A surface that mixes oily and charged groups poses an awkward chemical problem: a binder must cover the nonpolar patches without stranding charges or hydrogen-bonding groups away from water. The site considered here, on a surface layer protein A domain-containing protein from Lactobacillales, was of this kind, with methionines and aromatic rings lying among lysines and arginines. The binder was a 92-residue miniprotein, and each mutant was compared with the working design, the best one up to that point. All structures and changes in binding came from computation, not experiment.

Target sequence: MLLALISLTFASFSVSTAQNIQAVSKYSEKWHTVKTTEKVYRYKPYVPRGAAMYQMKFIHKTPIKKGTYLKLRSPGTHYAWQIKRGGHYWAILRNDARWFKNVR

Starting binder sequence: MSIKEKIVEFILKISGKDSIKFFEYDPKGKRVYFEFEYNDGGKKVSVGVFKRKNSKIIDVLAPEDKVDKFKEVLEKNFPDKKIRKFPYLVED

Predicted complex (target, then binder):
């Protein structure tokens, strides 16, 4: 039982590589306001009833246009990017920090 | 009592002894992850509680309509920790 959970990276394995962790870690805790510099896609995290958390999927792929202002963070776990807007939360599955620029 | 033991005690209090998906992941002692089932009106819903060792942050992964309640309860039980929420959709 315990080892089966260890073998499952439930969402987090799909969002990071070692070479991108340093660039992404700058955004690890607080919310940052950014502006997108290319088109990217947001997703809703989804865990169906009766499923375990490691079976999390990312559905409702929705485009975000270049030049869009977002609040984002990279929690370092679960998935690469968490964004919020209008009281709603989404994931962005990029594994780098080259798709936006900071806005103070 | 260790932070791991406190989280387990909390989960058992809110989900009861019959929590079915109660498991833990702690490779090399660097992080702790617990998952349990919450019975929401006869429908089973998974909830995750995650913490890295040496961090004051506890993450809660829960359905969009429940995550704020779990965050509030965690804040009351762990007042020295910052609770981050990770909402997710639960079909239908």
């Amino acid at each position: 039982m315990l080892l089966a959970l260890i073998s499952l990276t439930f969402a987090s394995f799909s969002v990071s590589t070692a070479q991108n962790i340093q660039a992404v870690s700058k955004y690890s805790e607080k919310w940052h306001t950014v502006k997108t510099t290319e088109k990217v896609y947001r997703y809703k995290p989804y865990v169906p009833r009766g499923a375990a958390m490691y079976q999390m999927k990312f559905i409702h792929k929705t485009p975000i246009k270049k030049g869009t202002y977002l609040k984002l963070r990279s929690p370092g776990t679960h998935y690469a990017w968490q964004i919020k807007r209008g009281g709603h939360y989404w994931a962005i599955l990029r594994n780098d920090a080259r798709w936006f620029k900071n806005v103070r | 009592m260790s932070i791991k033991e406190k989280i387990v005690e909390f989960i058992l209090k809110i989900s009861g002894k019959d929590s079915i998906k109660f498991f833990e992941y702690d490779p090399k002692g660097k992080r702790v992850y617990f998952e349990f089932e919450y019975n929401d009106g006869g429908k089973k819903v998974s909830v995750g509680v995650f913490k890295r060792k040496n961090s004051k942050i506890i993450d809660v992964l829960a359905p969009e309509d429940k995550v704020d309640k779990f965050k509030e309860v965690l804040e009351k039980n762990f007042p020295d920790k910052k609770i981050r929420k990770f909402p997710y959709l639960v079909e239908d």

The first mutation, S15Y, enlarged a residue in the binder's first helix that had no stable contact with the target. Predicted affinity was essentially unchanged, and serine stayed. The tyrosine found no lasting partner either, probably because this position lay outside the interface.

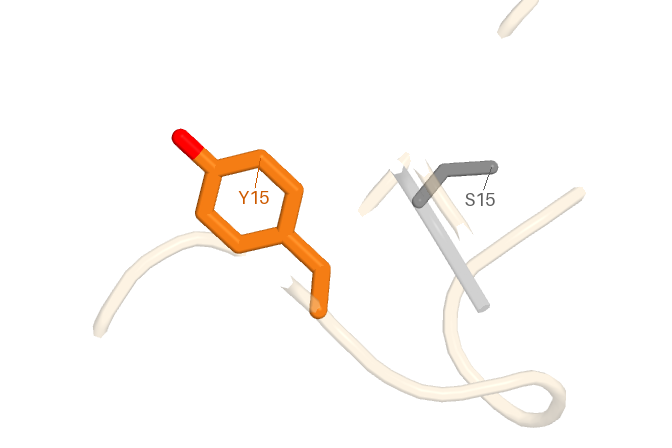
S15Y, with the old binder overlaid on the new pose, the old side chain gray, the new one orange, and no target residue (blue in these close-ups) near enough to draw. Only one of the repeated predictions is pictured each time, with dashes for its possible hydrogen bonds; the text goes by what most predictions agree on, which may be fewer bonds.

E35K and L61E were made together. In binder strand 2, E35 had touched target A52 and M53 and hydrogen-bonded to the M53 backbone; in strand 4, L61 had rested against target M53 and H78. The mutant was predicted to bind far more weakly and was discarded. It could not be placed reliably. Losing that hydrogen bond or pressing a carboxylate against methionine could each have been costly.

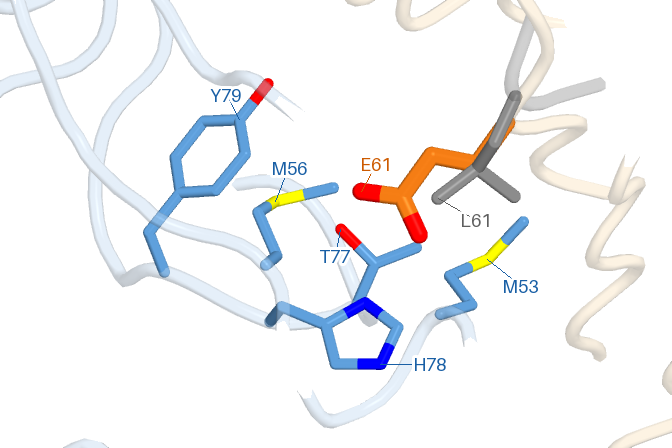
L61E with target M53, M56, T77, H78 and Y79.

F23W and Y33Q altered binder strands 1 and 2, where F23 had grazed target L2 and Y33 had leaned on target F10. Predicted affinity hardly moved, and neither mutation was kept. Neither new residue held a steady contact, suggesting that the old ones contributed little in this pose.

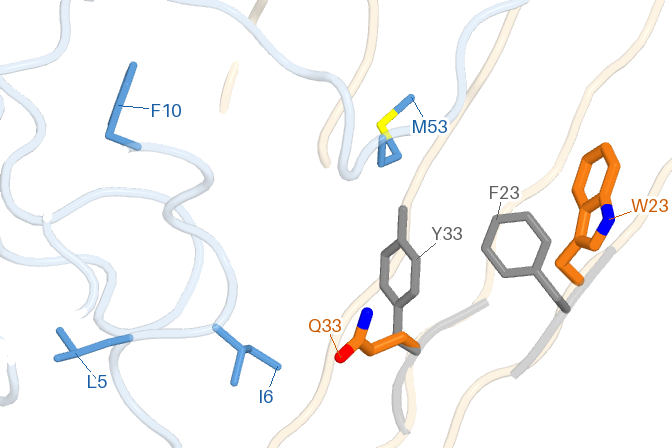
F23W and Y33Q with target L5, I6, F10 and M53.

Y33F removed the hydroxyl from the ring beside target F10, while F86M replaced a strand 5 residue lying against target P75, H78, Y79 and Q82. The pair was predicted to improve binding and became the working design. The pose shifted: F33 now met target M53 and H78, and M86 met P75, T77 and Y79. Binder D59 traded its hydrogen bond to target H78 for a salt bridge with R73. A wholly nonpolar ring and a flexible methionine may have let the surfaces settle together better, though neither was tested alone.

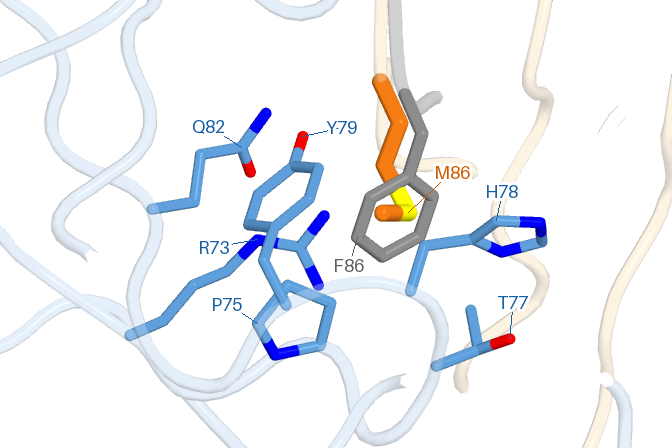
F86M with target R73, P75, T77, H78, Y79 and Q82.

Y25K put a charge in binder strand 1, where tyrosine had been touching target L3. Predicted affinity was lower, so tyrosine remained. The lysine only brushed target F10, the pose moved, and the salt bridge from binder D59 to target R73 disappeared. Lysine was probably a poor substitute for a ring near this oily stretch of the target.

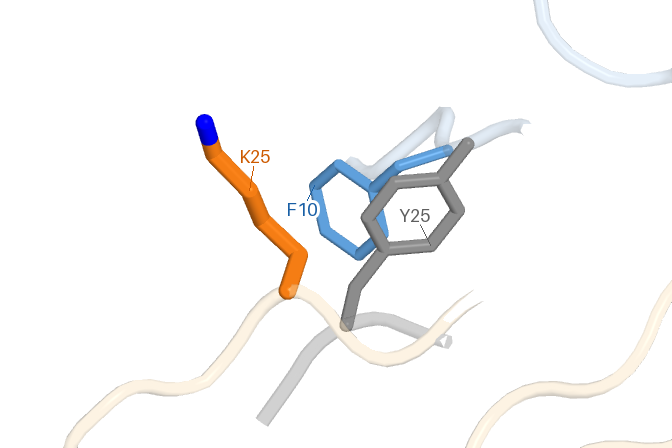
Y25K with target F10, the old binder overlaid on the new pose.

S46P changed a strand 3 serine in marginal contact with target A51 and M53. The mutant was predicted to bind about as tightly and was not adopted. Proline still grazed M53, so little seemed to depend on this side chain.

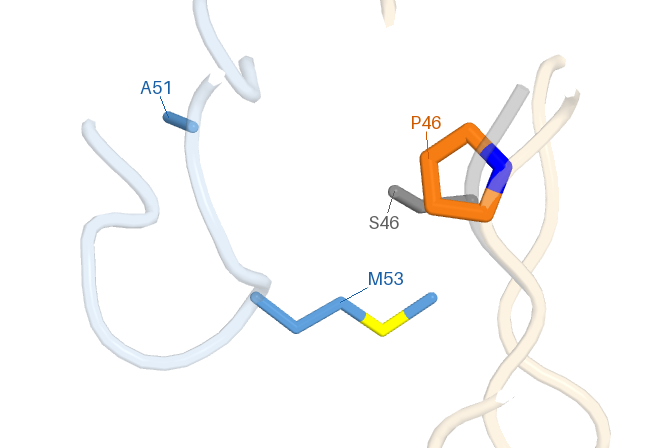
S46P with target A51 and M53.

Y88K replaced a strand 5 tyrosine nestled among target P45, V47, M53 and M56. Predicted affinity decreased sharply, and the mutant was dropped. No dependable pose emerged, plausibly because a flexible, charged chain could not stand in for tyrosine among these nonpolar residues.

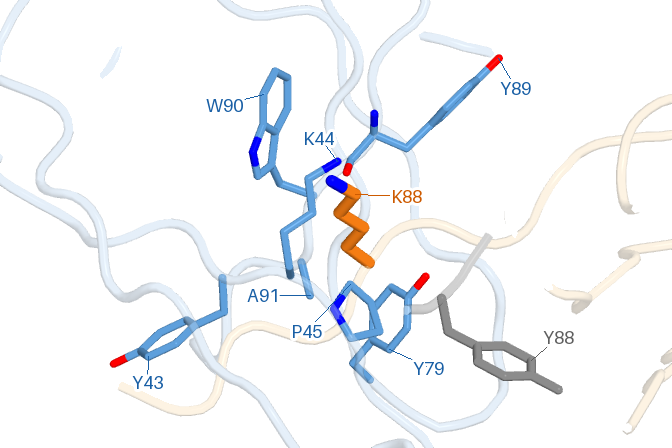
Y88K overlaid on the earlier design's pose, with target residues including K44, P45, Y79 and Y89.

Next door, P87V exchanged the binder proline that sat against target Y89. This was predicted to impair binding severely, and proline stayed. The complex could not be modelled with confidence. Valine is also small and nonpolar, so the missing feature may have been proline's ring, which restrains the backbone and stacks well on aromatic side chains.

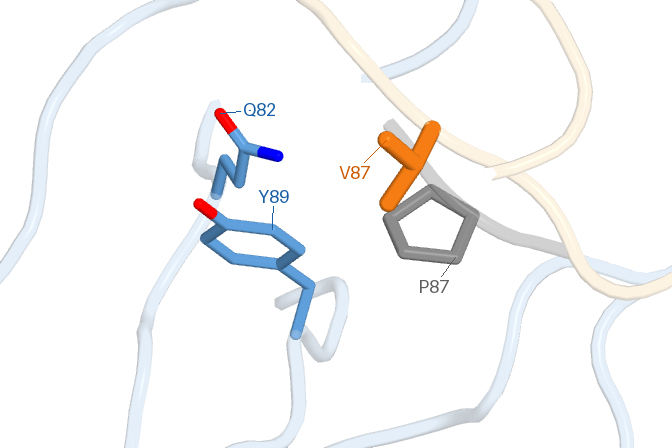
P87V with target Q82 and Y89.

P87I offered target Y89 a larger hydrocarbon in place of the same proline. Predicted affinity was much lower, and this mutant too was rejected. Isoleucine still reached Y89, but binder L89 lost target Y46 and I59, and binder E64 lost its salt bridge to target K44. Proline had apparently helped to position its neighbors.

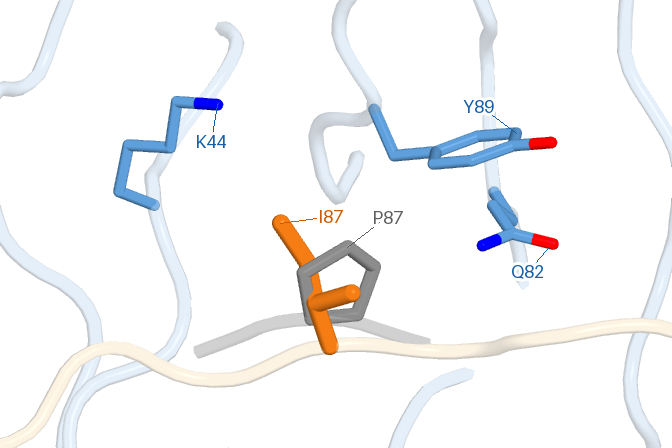
P87I with target K44, Q82 and Y89.

D92Y changed the binder's last residue, a loop aspartate that skimmed target Y46. There was no appreciable change in predicted affinity, and aspartate was retained. The backbone of Y92 hydrogen-bonded to target R49, but binder K43 and V90 lost touch with that arginine, perhaps cancelling any gain.

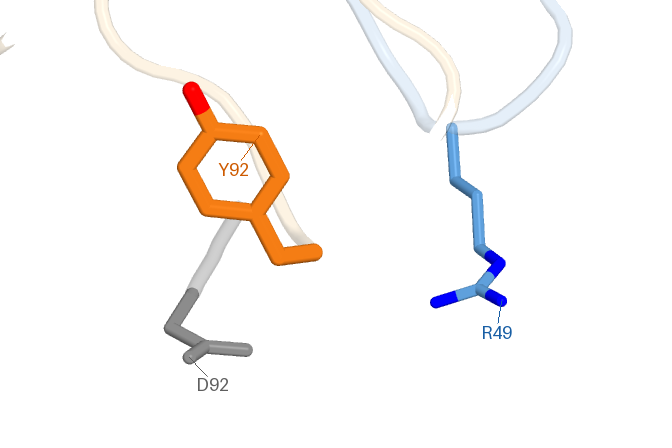
D92Y with target R49, the old binder overlaid on the new pose.

R52S and L89F came together. In strand 3, R52 had hydrogen-bonded to the backbone of target P75; in strand 5, L89 had contacted target K44, Y46 and I59 while pairing its backbone with P45 and V47. The mutant was predicted to bind more weakly and was set aside. S52 had no lasting contact, and in a shifted pose F89 kept the pairing but left Y46 and I59 for target P45, H88 and W90. Either the lost hydrogen bond or the bulkier ring could have been responsible.

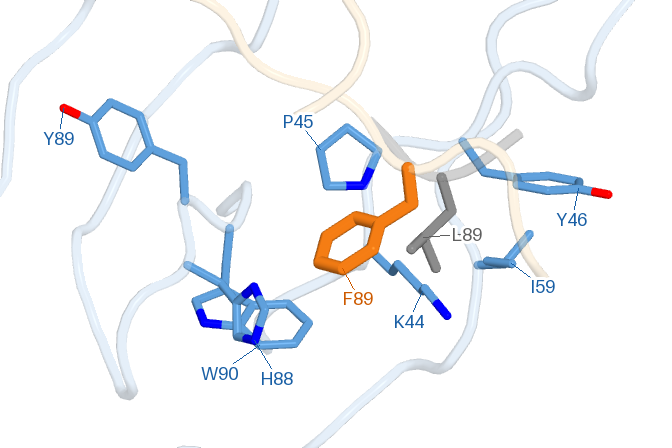
L89F with target K44, P45, Y46, I59, H88, Y89 and W90.

E91G removed a side chain in the binder's terminal loop that made only glancing contact with target Y46. Predicted affinity increased, and the mutation joined Y33F and F86M in the working design. G91 formed backbone hydrogen bonds with target V47 and R49, although a few side-chain contacts elsewhere lapsed. Glycine's conformational freedom probably let the chain continue its pairing along the target strand.

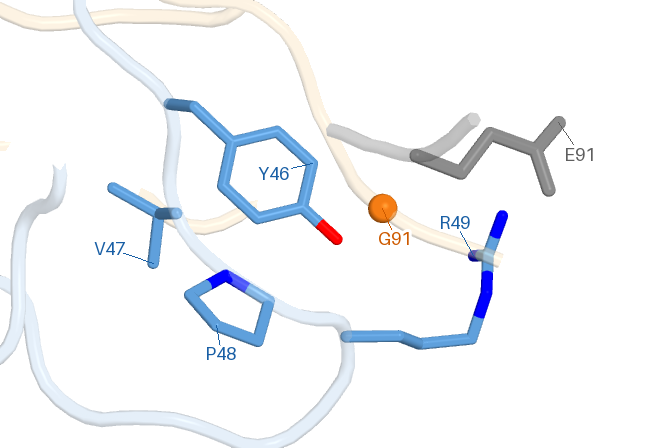
E91G with target Y46, V47, P48 and R49.

R84E and L89K both lay in binder strand 5. R84 had pressed against the like charge of target R73, and L89 against target K44, Y46 and I59. Predicted affinity stayed level, and the pair was not kept. E84 touched R73 and hydrogen-bonded to target W31, while K89 preserved the backbone pairing and contacted K44, Y46 and H60. Lysine's hydrocarbon stem may have mimicked leucine, or relief of repulsion at 84 may have masked a loss.

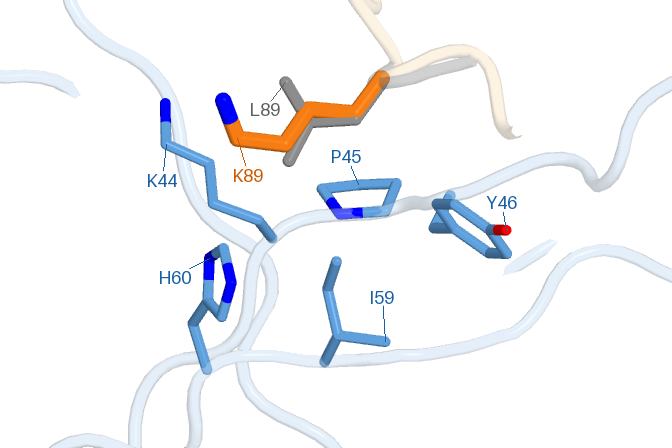
L89K with target K44, P45, Y46, I59 and H60.

M86F and P87F put adjacent rings in strand 5, where methionine had met target P75, T77 and Y79 and proline had met target Y89. The combination was predicted to impair binding greatly and was abandoned. No trustworthy pose was found. Since the starting binder had accommodated F86, losing proline was the likelier cause.

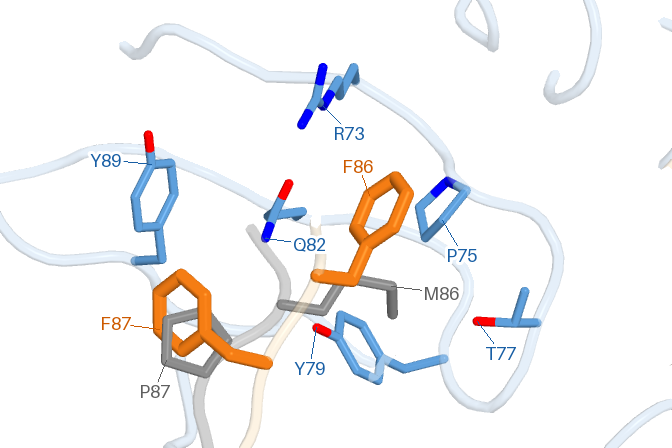
M86F and P87F with target R73, P75, T77, Y79, Q82 and Y89.

F50H and I57L altered strands 3 and 4, where F50 had covered target G76 and T77 and I57 had touched target E29. The mutant was predicted to bind about equally well, leaving the working design as it was. Both new residues kept the same partners, suggesting that similar shapes sufficed here.

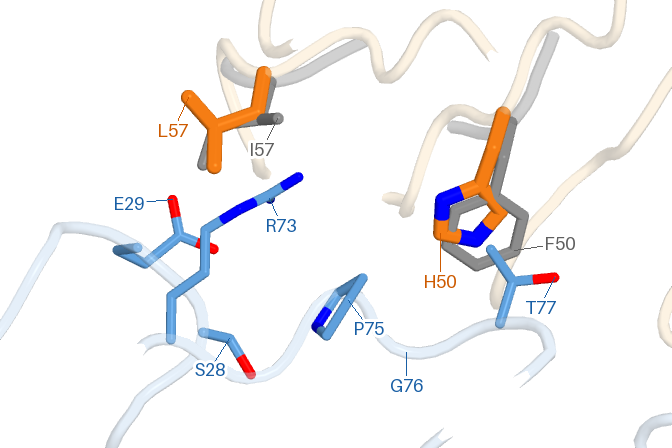
F50H and I57L with target S28, E29, R73, P75, G76 and T77.

F23S and Y25K removed two rings from strand 1. F23 had been touching target L3, whereas Y25 by then had no stable partner. Predicted affinity fell steeply, and both rings stayed. Neither replacement held the target, and binder R31 and R52 lost hydrogen bonds to the backbone of target G76 and P75. Y25K had already been unfavorable alone; the rings may also have supported the binder's own sheet.

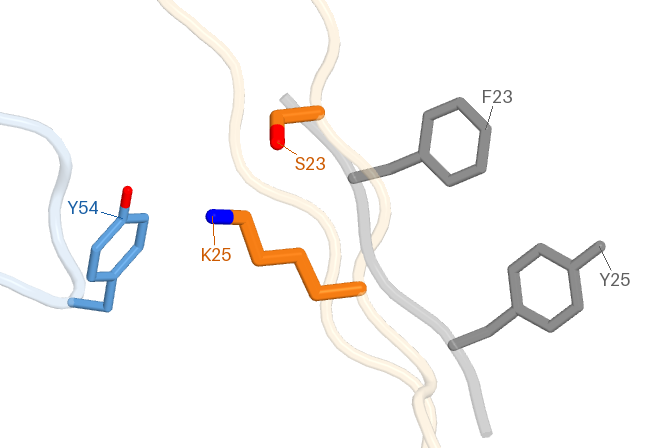
F23S and Y25K with target Y54, the old binder overlaid on the new pose.

F22L and L89E changed a strand 1 ring resting on target I6 and the strand 5 leucine beside target K44, Y46 and I59. The mutant was predicted to bind much more weakly and was rejected. In a shifted pose, L22 met target L2, while E89 kept the backbone pairing but lost I59. Reduced nonpolar contact at either position might have contributed, but their effects could not be separated.

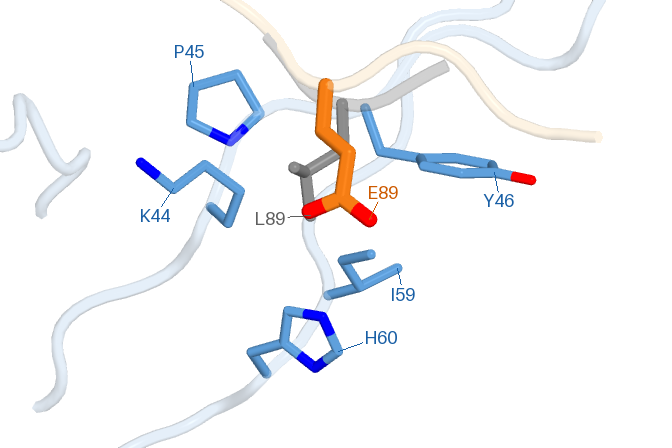
L89E with target K44, P45, Y46, I59 and H60.

E24L replaced a strand 1 glutamate that skirted target I6, S7 and L8, and P87S replaced the proline against target Y89. Predicted affinity decreased, so neither was carried forward. L24 found no steady partner, and S87 only grazed target P45 and Y89. The loss was consistent with the other replacements of proline, although E24L might have played a part.

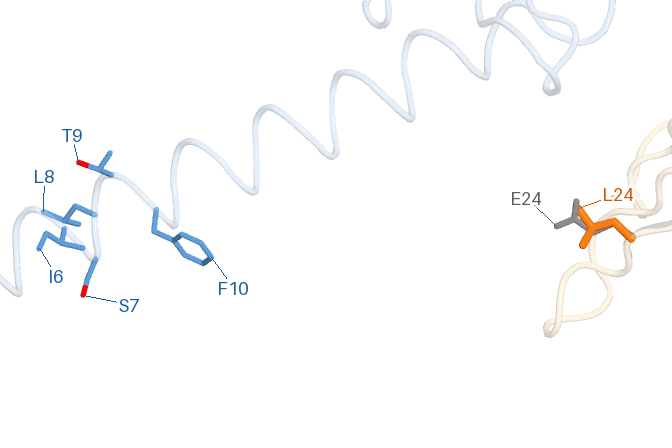
E24L with target I6, S7, L8, T9 and F10.

Y88F took the hydroxyl from the strand 5 tyrosine lying against target P45, V47 and M53. Predicted affinity was far lower, and tyrosine was retained. Phenylalanine kept all three partners and added target M56, so the contacts did not explain the loss. The hydroxyl evidently mattered to the prediction, but its role was unclear.

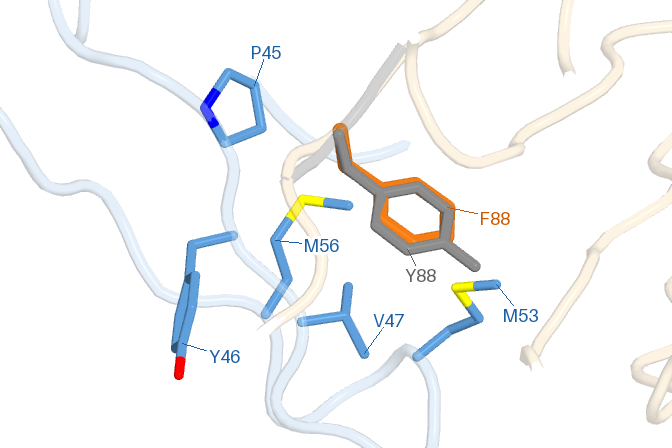
Y88F with target P45, Y46, V47, M53 and M56.

The best design overall carried Y33F, F86M and E91G, and was predicted to bind far more tightly than the starting binder, with a confidently modelled interface.

Final binder sequence: MSIKEKIVEFILKISGKDSIKFFEYDPKGKRVFFEFEYNDGGKKVSVGVFKRKNSKIIDVLAPEDKVDKFKEVLEKNFPDKKIRKMPYLVGD

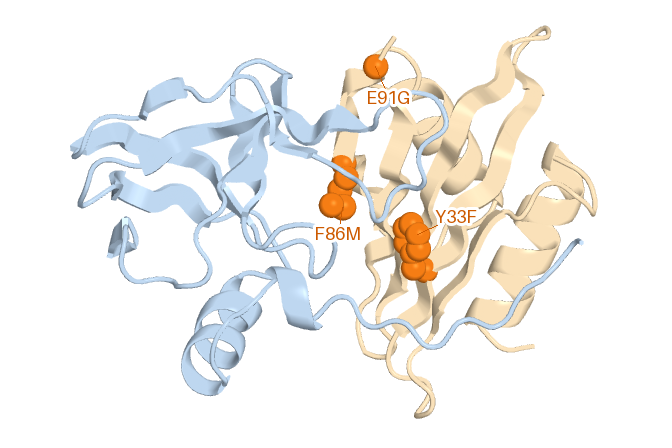
The whole final complex, with the target pale blue, the binder pale orange and the side chains that differ from the start as orange spheres.

Above all, the predictions favored a binder whose fifth strand and tail lay along the target's P45 to R49 segment. That meant proline at binder position 87 against target Y89, tyrosine at 88 among target P45, V47 and M53, backbone pairing at 89, and glycine at 91 to extend the hydrogen bonds. Leucine suited position 89, with lysine tolerated alongside R84E.

Around that strand, they favored nonpolar side chains: binder F33 and L61 against target M53 and H78, and binder M86 against target P75, T77 and Y79. Binder E35 held the backbone of target M53, while binder D59 and E64 answered the charges of target R73 and K44, though none of these was tested alone. Binder positions 15, 46, 50, 57 and 92 accepted the changes tried. The predictions argued against replacing P87 or Y88, even conservatively, against lysine at 25, against stripping rings from the first strand, and against introducing the charges of E35K and L61E together beside target M53.